# A two-helix minibinder against ribonuclease VapC

A leucine at the end of a helix stood out on the target, ribonuclease VapC from Alphaproteobacteria. Both helices of the starting design, a 65-residue minibinder, converged on it. Around it lay a mostly hydrophobic surface bordered by acidic side chains and a short loop. Nothing was tested at the bench, and all structures and effects on binding are a model's predictions.

Target sequence: MIVIDTSAIMAILLDEPEADRCIAAIAGSDILLMSAGTLAETLIVADRRAVGTEAATLIDGLGVEVVPVTPEDARRVAAAYTQWGKGLHPAALNFGDCFGYALARERDCPLLFIGEDFARTDIVSAA

Starting design: MTEEEKKERRKRIIKRIEGLTVILLVYIELYEESDGEDSEKILRFIKKVKILIIEFMIVLINDLN

A model of the two together, with the target as the first chain:
Amino acid sequence: MIVIDTSAIMAILLDEPEADRCIAAIAGSDILLMSAGTLAETLIVADRRAVGTEAATLIDGLGVEVVPVTPEDARRVAAAYTQWGKGLHPAALNFGDCFGYALARERDCPLLFIGEDFARTDIVSAA
Amino acid sequence: MTEEEKKERRKRIIKRIEGLTVILLVYIELYEESDGEDSEKILRFIKKVKILIIEFMIVLINDLN
Repeated sequence: MIVIDTSAIMAILLDEPEADRCIAAIAGSDILLMSAGTLAETLIVADRRAVGTEAATLIDGLGVEVVPVTPEDARRVAAAYTQWGKGLHPAALNFGDCFGYALARERDCPLLFIGEDFARTDIVSAA
Repeated sequence: MTEEEKKERRKRIIKRIEGLTVILLVYIELYEESDGEDSEKILRFIKKVKILIIEFMIVLINDLN
């Protein structure tokens, strides 16, 4: 079981250096999760990069389970930002990052991400 | 992992391969109809979907042990 961050989807779609590691982590995992907040961020970012259709198609074709954001989940996201957020901690998580972080912590599973931000938190990396 | 858990995992992997294969075939048709700048982007996506299908097939076969 892994949670997928926007950065991992974008790495695959844009053929970034970490694309193969993201593919291997996805293929090696049984259950693939994404917060609805992360899905919204991913579709916005992908559309700005002219790969919005591909992003939506890939997420659907992978059978990613999109987890709703309940009021309780929203409180976990806010707590994540207070702990790791930009201007508050060197990890400098942005608003969008906190959805993936909060879900991965709540489900006690790794997060699949690229970059340094999440690496400066206590989250377990999937890759 | 129990034998029942392995069977359920294999069912999920099979469903992913099926879904990705449909996507691959649809995008091959889009590639054939594409022109200019869109063709390169479509082909890049086809190649990534192909790699995912191959990786899931490897995982599926290895799980039969």

## The target's D30 loop and the helix ending at L62

Round 1 made the binder substitutions R16L+L52W, which were computed to be strongly unfavorable. In helix 1, R16 had hydrogen-bonded to the backbone of target D30 and L62 while resting against L32 and L62. In helix 2, L52 had touched target I23 and L62. The variant could not be placed reliably on the target. Leucine cannot make arginine's side-chain hydrogen bonds, and tryptophan may have been too bulky, but the two effects could not be separated.

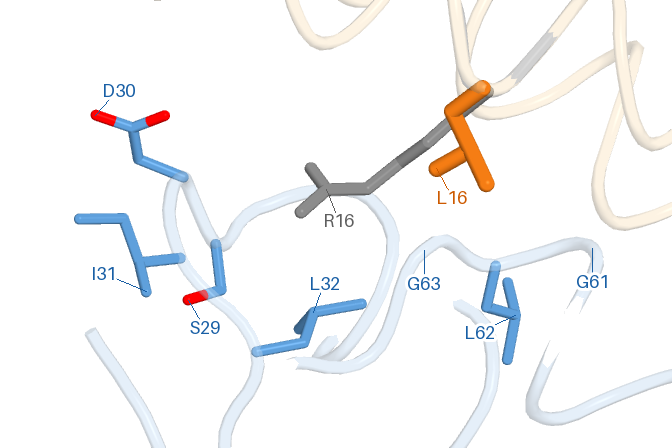
R16L, laid onto the earlier design's pose near target D30, L32 and L62, with the old side chain in gray, the new one in orange and target residues in blue. Each close-up shows one of several predicted models, with close polar atoms joined by dashes; the text counts only contacts that most of the models share.

Round 2 tried R16I alone, and it too was computed to be strongly unfavorable. Again no dependable binding pose emerged. Isoleucine offered hydrophobic surface but had neither arginine's reach nor its hydrogen-bond donors, which suggested that grease alone was not enough beside this stretch of target backbone.

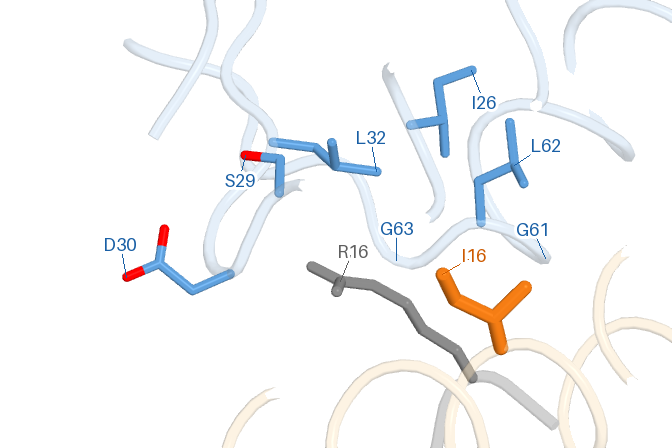
R16I near target S29, D30, L32 and L62.

In round 3, I23L in the binder's helix 1 was computed to be unfavorable. Leucine lay against target T57 just as isoleucine had. Elsewhere, binder Y27 picked up target E54 and binder F45 lost T57. These small shifts did not clearly explain the result, and the starting design remained the running best.

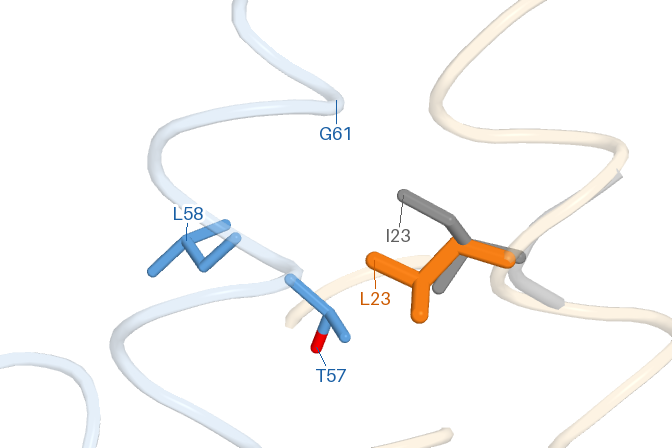
Binder I23L beside target T57, L58 and G61.

## The hydrophobic face and its acidic rim

F56L, in round 4, was computed to be favorable and was carried forward. The phenylalanine in helix 2 had spanned target I26, A27 and L62, whereas leucine touched only A27. Meanwhile, binder R16 gained a hydrogen bond to the backbone of target S29. The smaller side chain may have let the binder settle more comfortably against the loop, even though it covered less of the target itself.

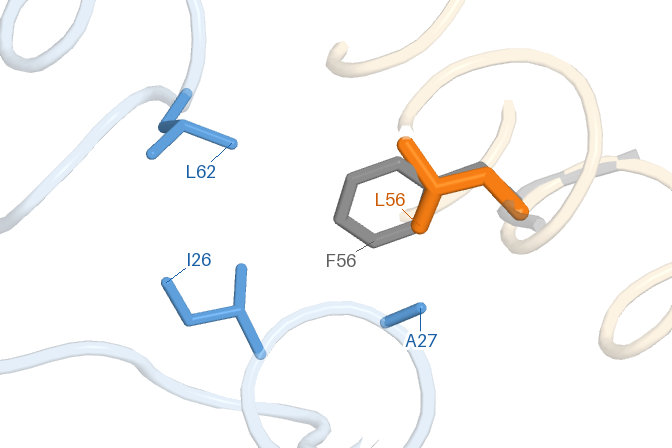
F56L among target I26, A27 and L62.

Round 5 made the same exchange elsewhere in helix 2, F45L, with an effect computed to be neutral. F45 had covered target L13, E54, T57 and L58. Leucine kept L13 and E54 and reached I12 in place of the other two. Binder Y27 formed hydrogen bonds to target T57 and the E54 backbone, and binder I23 met target L58. On the other side of the ledger, binder K41 lost its bond to target A50, and binder K48 and I51 each lost a hydrophobic contact. Gains and losses apparently balanced, and F45 stayed.

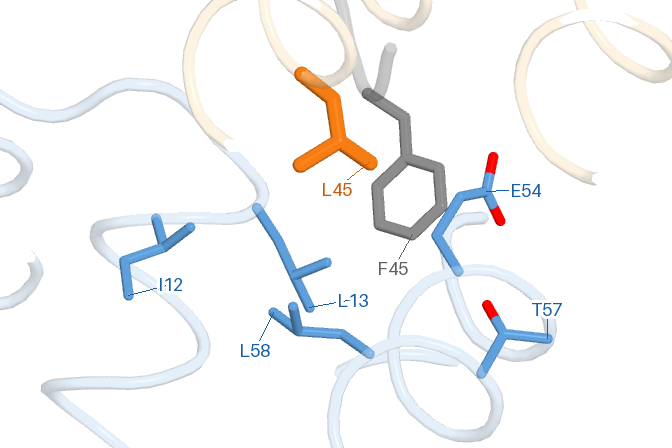
F45L among target I12, L13, E54, T57 and L58.

For round 6, the binder substitution I23Y was computed to be favorable, and it joined F56L in the running best. Isoleucine had reached only target T57. Tyrosine extended across T57, D60 and G61 and hydrogen-bonded to D60. A glycine leaves a flat patch on a helix that can suit an aromatic ring, and an aspartate readily accepts a bond from a hydroxyl. That added reach and polarity could explain why tyrosine helped where leucine had not.

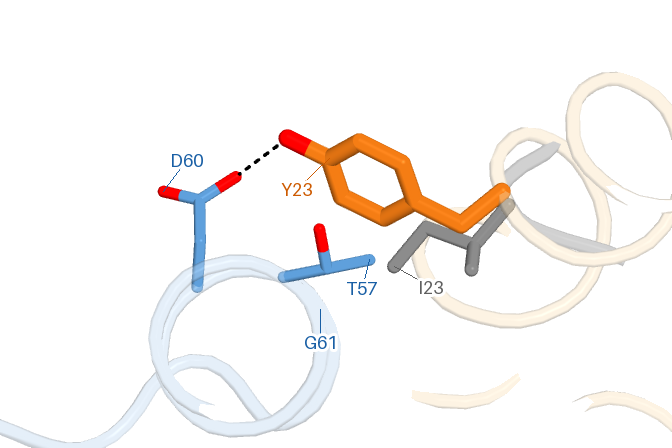
Binder I23Y beside target T57, D60 and G61.

Round 7 introduced K41I in helix 2 and was computed to be neutral. The lysine had hydrogen-bonded to the backbone of target A50 and leaned on V51, while isoleucine only grazed A50, V51 and E54. New hydrogen bonds from binder Y27 to target E54 and from binder R44 to the target L13 backbone may have compensated. The running best kept K41.

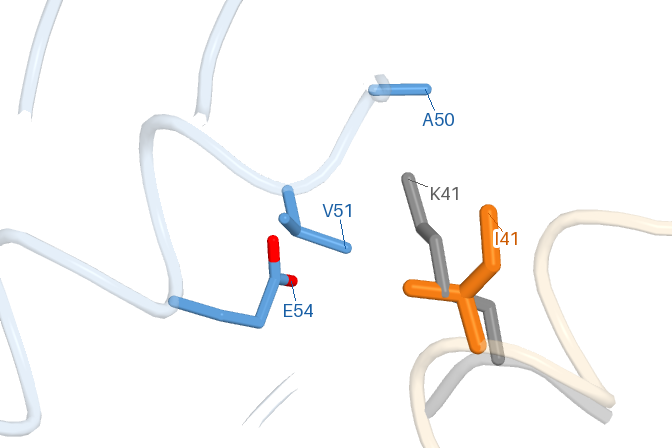
K41I near target A50, V51 and E54.

The pair L20N+F45I, in round 8, was computed to be strongly unfavorable. In helix 1, L20 had rested on target G61 and L62, and asparagine replaced that with a hydrogen bond to the G61 backbone. I45 retained target L13 and E54 but no longer reached T57 or L58. Binder K41 also lost its bond to target A50, and binder E55 slipped away from target I23.

Polar contacts did appear, from binder Y27 to the backbone of target E54 and L58, and as a salt bridge from binder K48 to target D20. They seemingly could not make up for thinner hydrophobic coverage, although neither substitution could be blamed individually. Both were dropped.

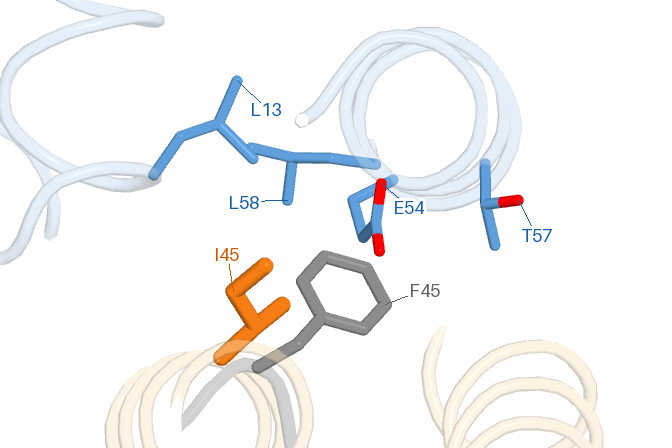
F45I near target L13, E54, T57 and L58.

## Helix 1 against the target loop

In round 9, R16D was computed to be strongly unfavorable. Arginine had by then been donating hydrogen bonds to the backbone of target S29, D30 and L62, as well as touching L32 and L62. Aspartate held no lasting contact with the target, and the binder adopted a different pose. A short, negative side chain cannot donate to backbone carbonyls, and the nearby target D30 may have repelled it.

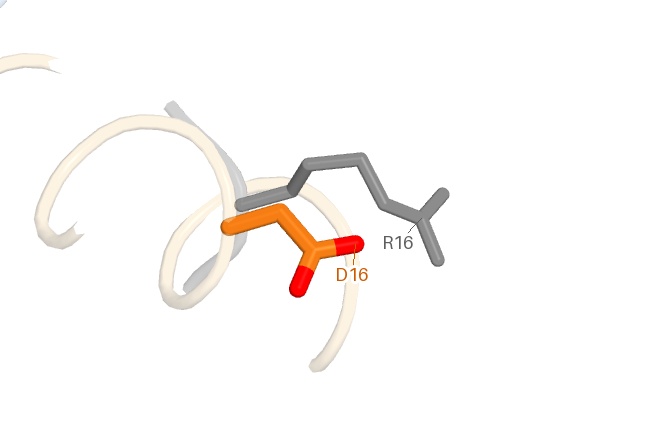
R16D, with the old binder laid onto the new pose and no target residue close enough to be drawn.

Round 10 combined R16Q+Y23Q, a change computed to be unfavorable. Q16 preserved the contact and backbone hydrogen bond with target L62 but gave up S29, D30 and L32. Q23 still touched target T57 but lost G61 and D60, including the hydrogen bond. Binder R44 gained a contact with target D15. Each glutamine did only part of its predecessor's job, so either or both could have caused the decline, and neither was kept.

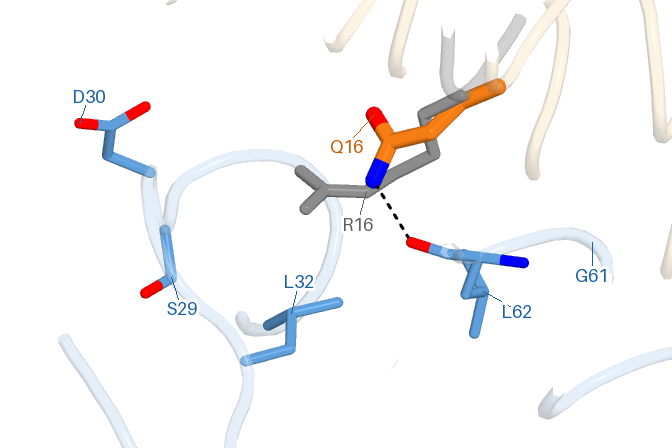
R16Q near target S29, D30, L32 and L62.

R9H followed in round 11 and was computed to make little difference. Histidine sat against target D30, as the arginine had near the start of helix 1. Binder R12 lost its salt bridge to D30 and touched target I31 instead. This suggested that charge pairing at the rim mattered less than the bonds R16 made to the backbone. R9 was retained.

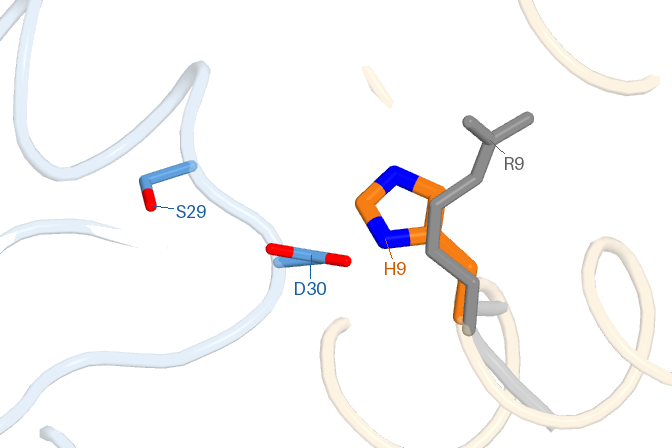
R9H beside target S29 and D30.

## Helix 2 and the patch around target G61

Round 12 tested F45K, which was computed to be strongly unfavorable. The phenylalanine's contacts with target L13, E54, T57 and L58 gave way to a complex with no reliably predicted arrangement. Although E54 offered an opposite charge, lysine probably paid too much for sitting among the target's leucines. Given the neutral result for F45L, the position seemed to need a hydrophobic side chain, though not necessarily a ring.

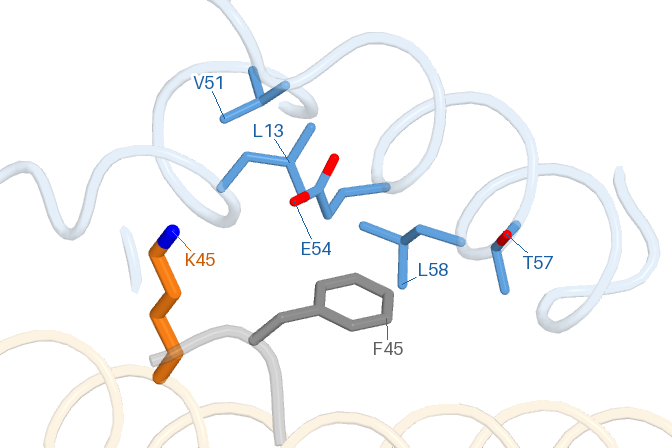
F45K near target L13, E54, T57 and L58.

In round 13, G19N+I51Q was computed to be favorable, and both substitutions entered the running best. Binder G19 in helix 1 had scarcely met target G61, whereas asparagine made a definite contact with it. In helix 2, Q51 maintained isoleucine's contact with target I23 and added a hydrogen bond to target D20. Glutamine can lay its methylenes on a hydrophobic neighbor while its amide reaches an acid. The benefit could have come from that bond, from filling the space over G61, or from both.

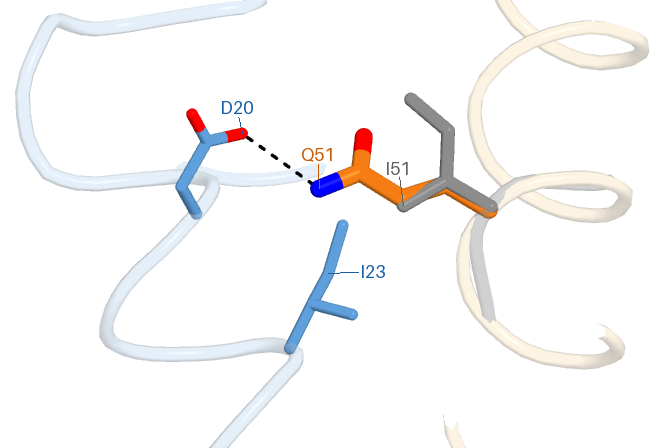
I51Q beside target D20 and I23.

The outcome of round 14, K41N, was computed to be neutral. Asparagine reproduced both the hydrogen bond to the target A50 backbone and the contact with V51. Together with K41I, this implied that the position did not depend on a positive charge. The running best was unchanged.

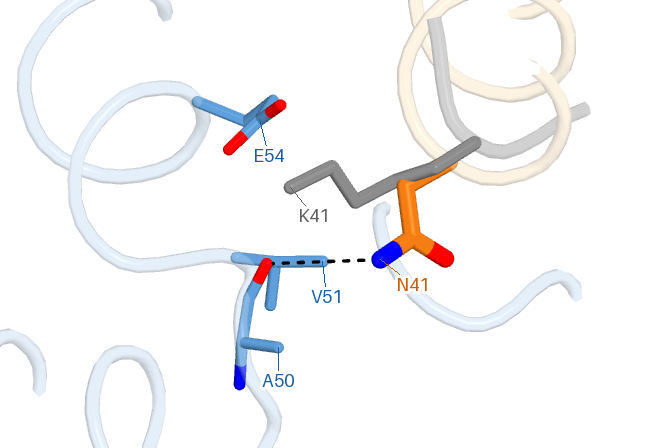
K41N near target A50, V51 and E54.

Round 15 paired N19S+L52Y and was computed to be strongly unfavorable. Serine still touched target G61. Y52 kept the leucine's contacts with target I23 and L62 and spread onto I12, I26 and L58. Binder Y27 gained a hydrogen bond to target T57, while binder K48 lost target I12. The broader contact did not account for the decline. Crowding or burial of the tyrosine hydroxyl was plausible, and crowding would also fit the earlier L52W variant, but neither large residue was tried alone. The pair was discarded.

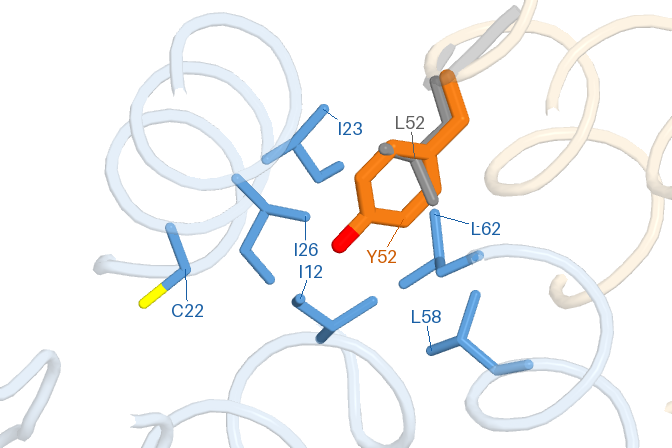
L52Y among target I12, I23, I26, L58 and L62.

E55K, in round 16, was computed to be neutral and was not adopted. The glutamate in helix 2 had only brushed target I23 and A27, and lysine lay more firmly against I23. Neither formed a salt bridge with the target, which may be why reversing the charge mattered so little.

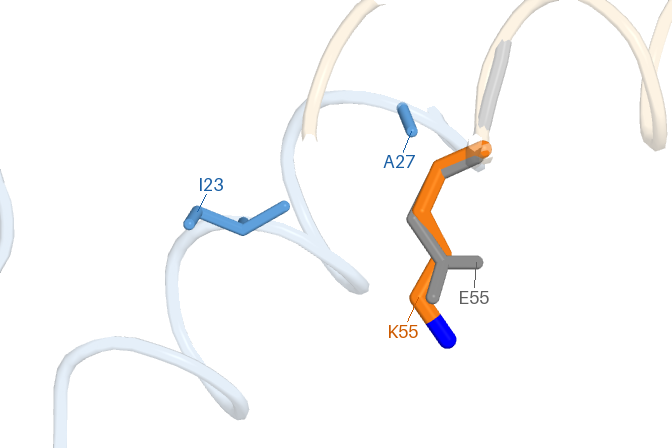
E55K beside target I23 and A27.

## What the target asks of a binder

The best design overall came from round 13 and carried G19N+I23Y+I51Q+F56L. It was computed to be far more favorable than the start, with a confidently modelled interface.

Final design: MTEEEKKERRKRIIKRIENLTVYLLVYIELYEESDGEDSEKILRFIKKVKQLIIELMIVLINDLN

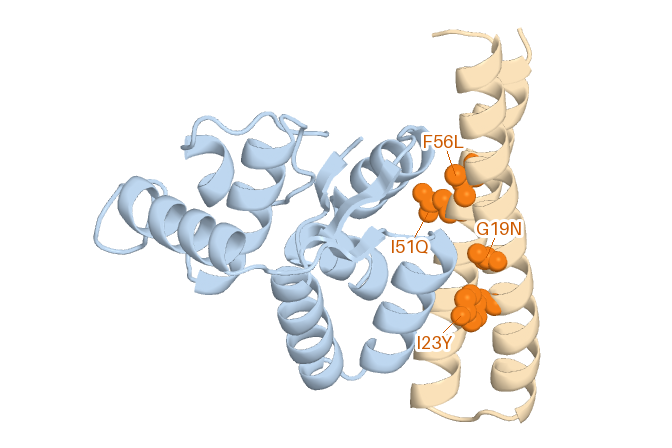
The whole final complex, with the target in pale blue, the binder in pale orange and the side chains that differ from the start as orange spheres.

The predictions favored arginine at binder position 16, long enough to bond to the target backbone at S29, D30 and L62 while lying against L32 and L62. They favored a hydrophobic side chain, phenylalanine or leucine, at binder position 45 over target L13, and leucine over phenylalanine at 56. The leucines at binder positions 20 and 52 also belonged to the hydrophobic center, although they were only ever replaced alongside another substitution.

At the rim, the predictions favored side chains that combined surface contact with a hydrogen bond to an acid. Tyrosine at binder position 23 did this with target D60. Glutamine at 51 did it with target D20, in a gain shared with asparagine at 19. Binder positions 9, 41 and 55 tolerated the changes tried without a predicted benefit.

The predictions argued against aliphatic or acidic replacements for binder R16, against lysine at 45 and, less certainly, against a large aromatic at 52 or a small polar residue at 20.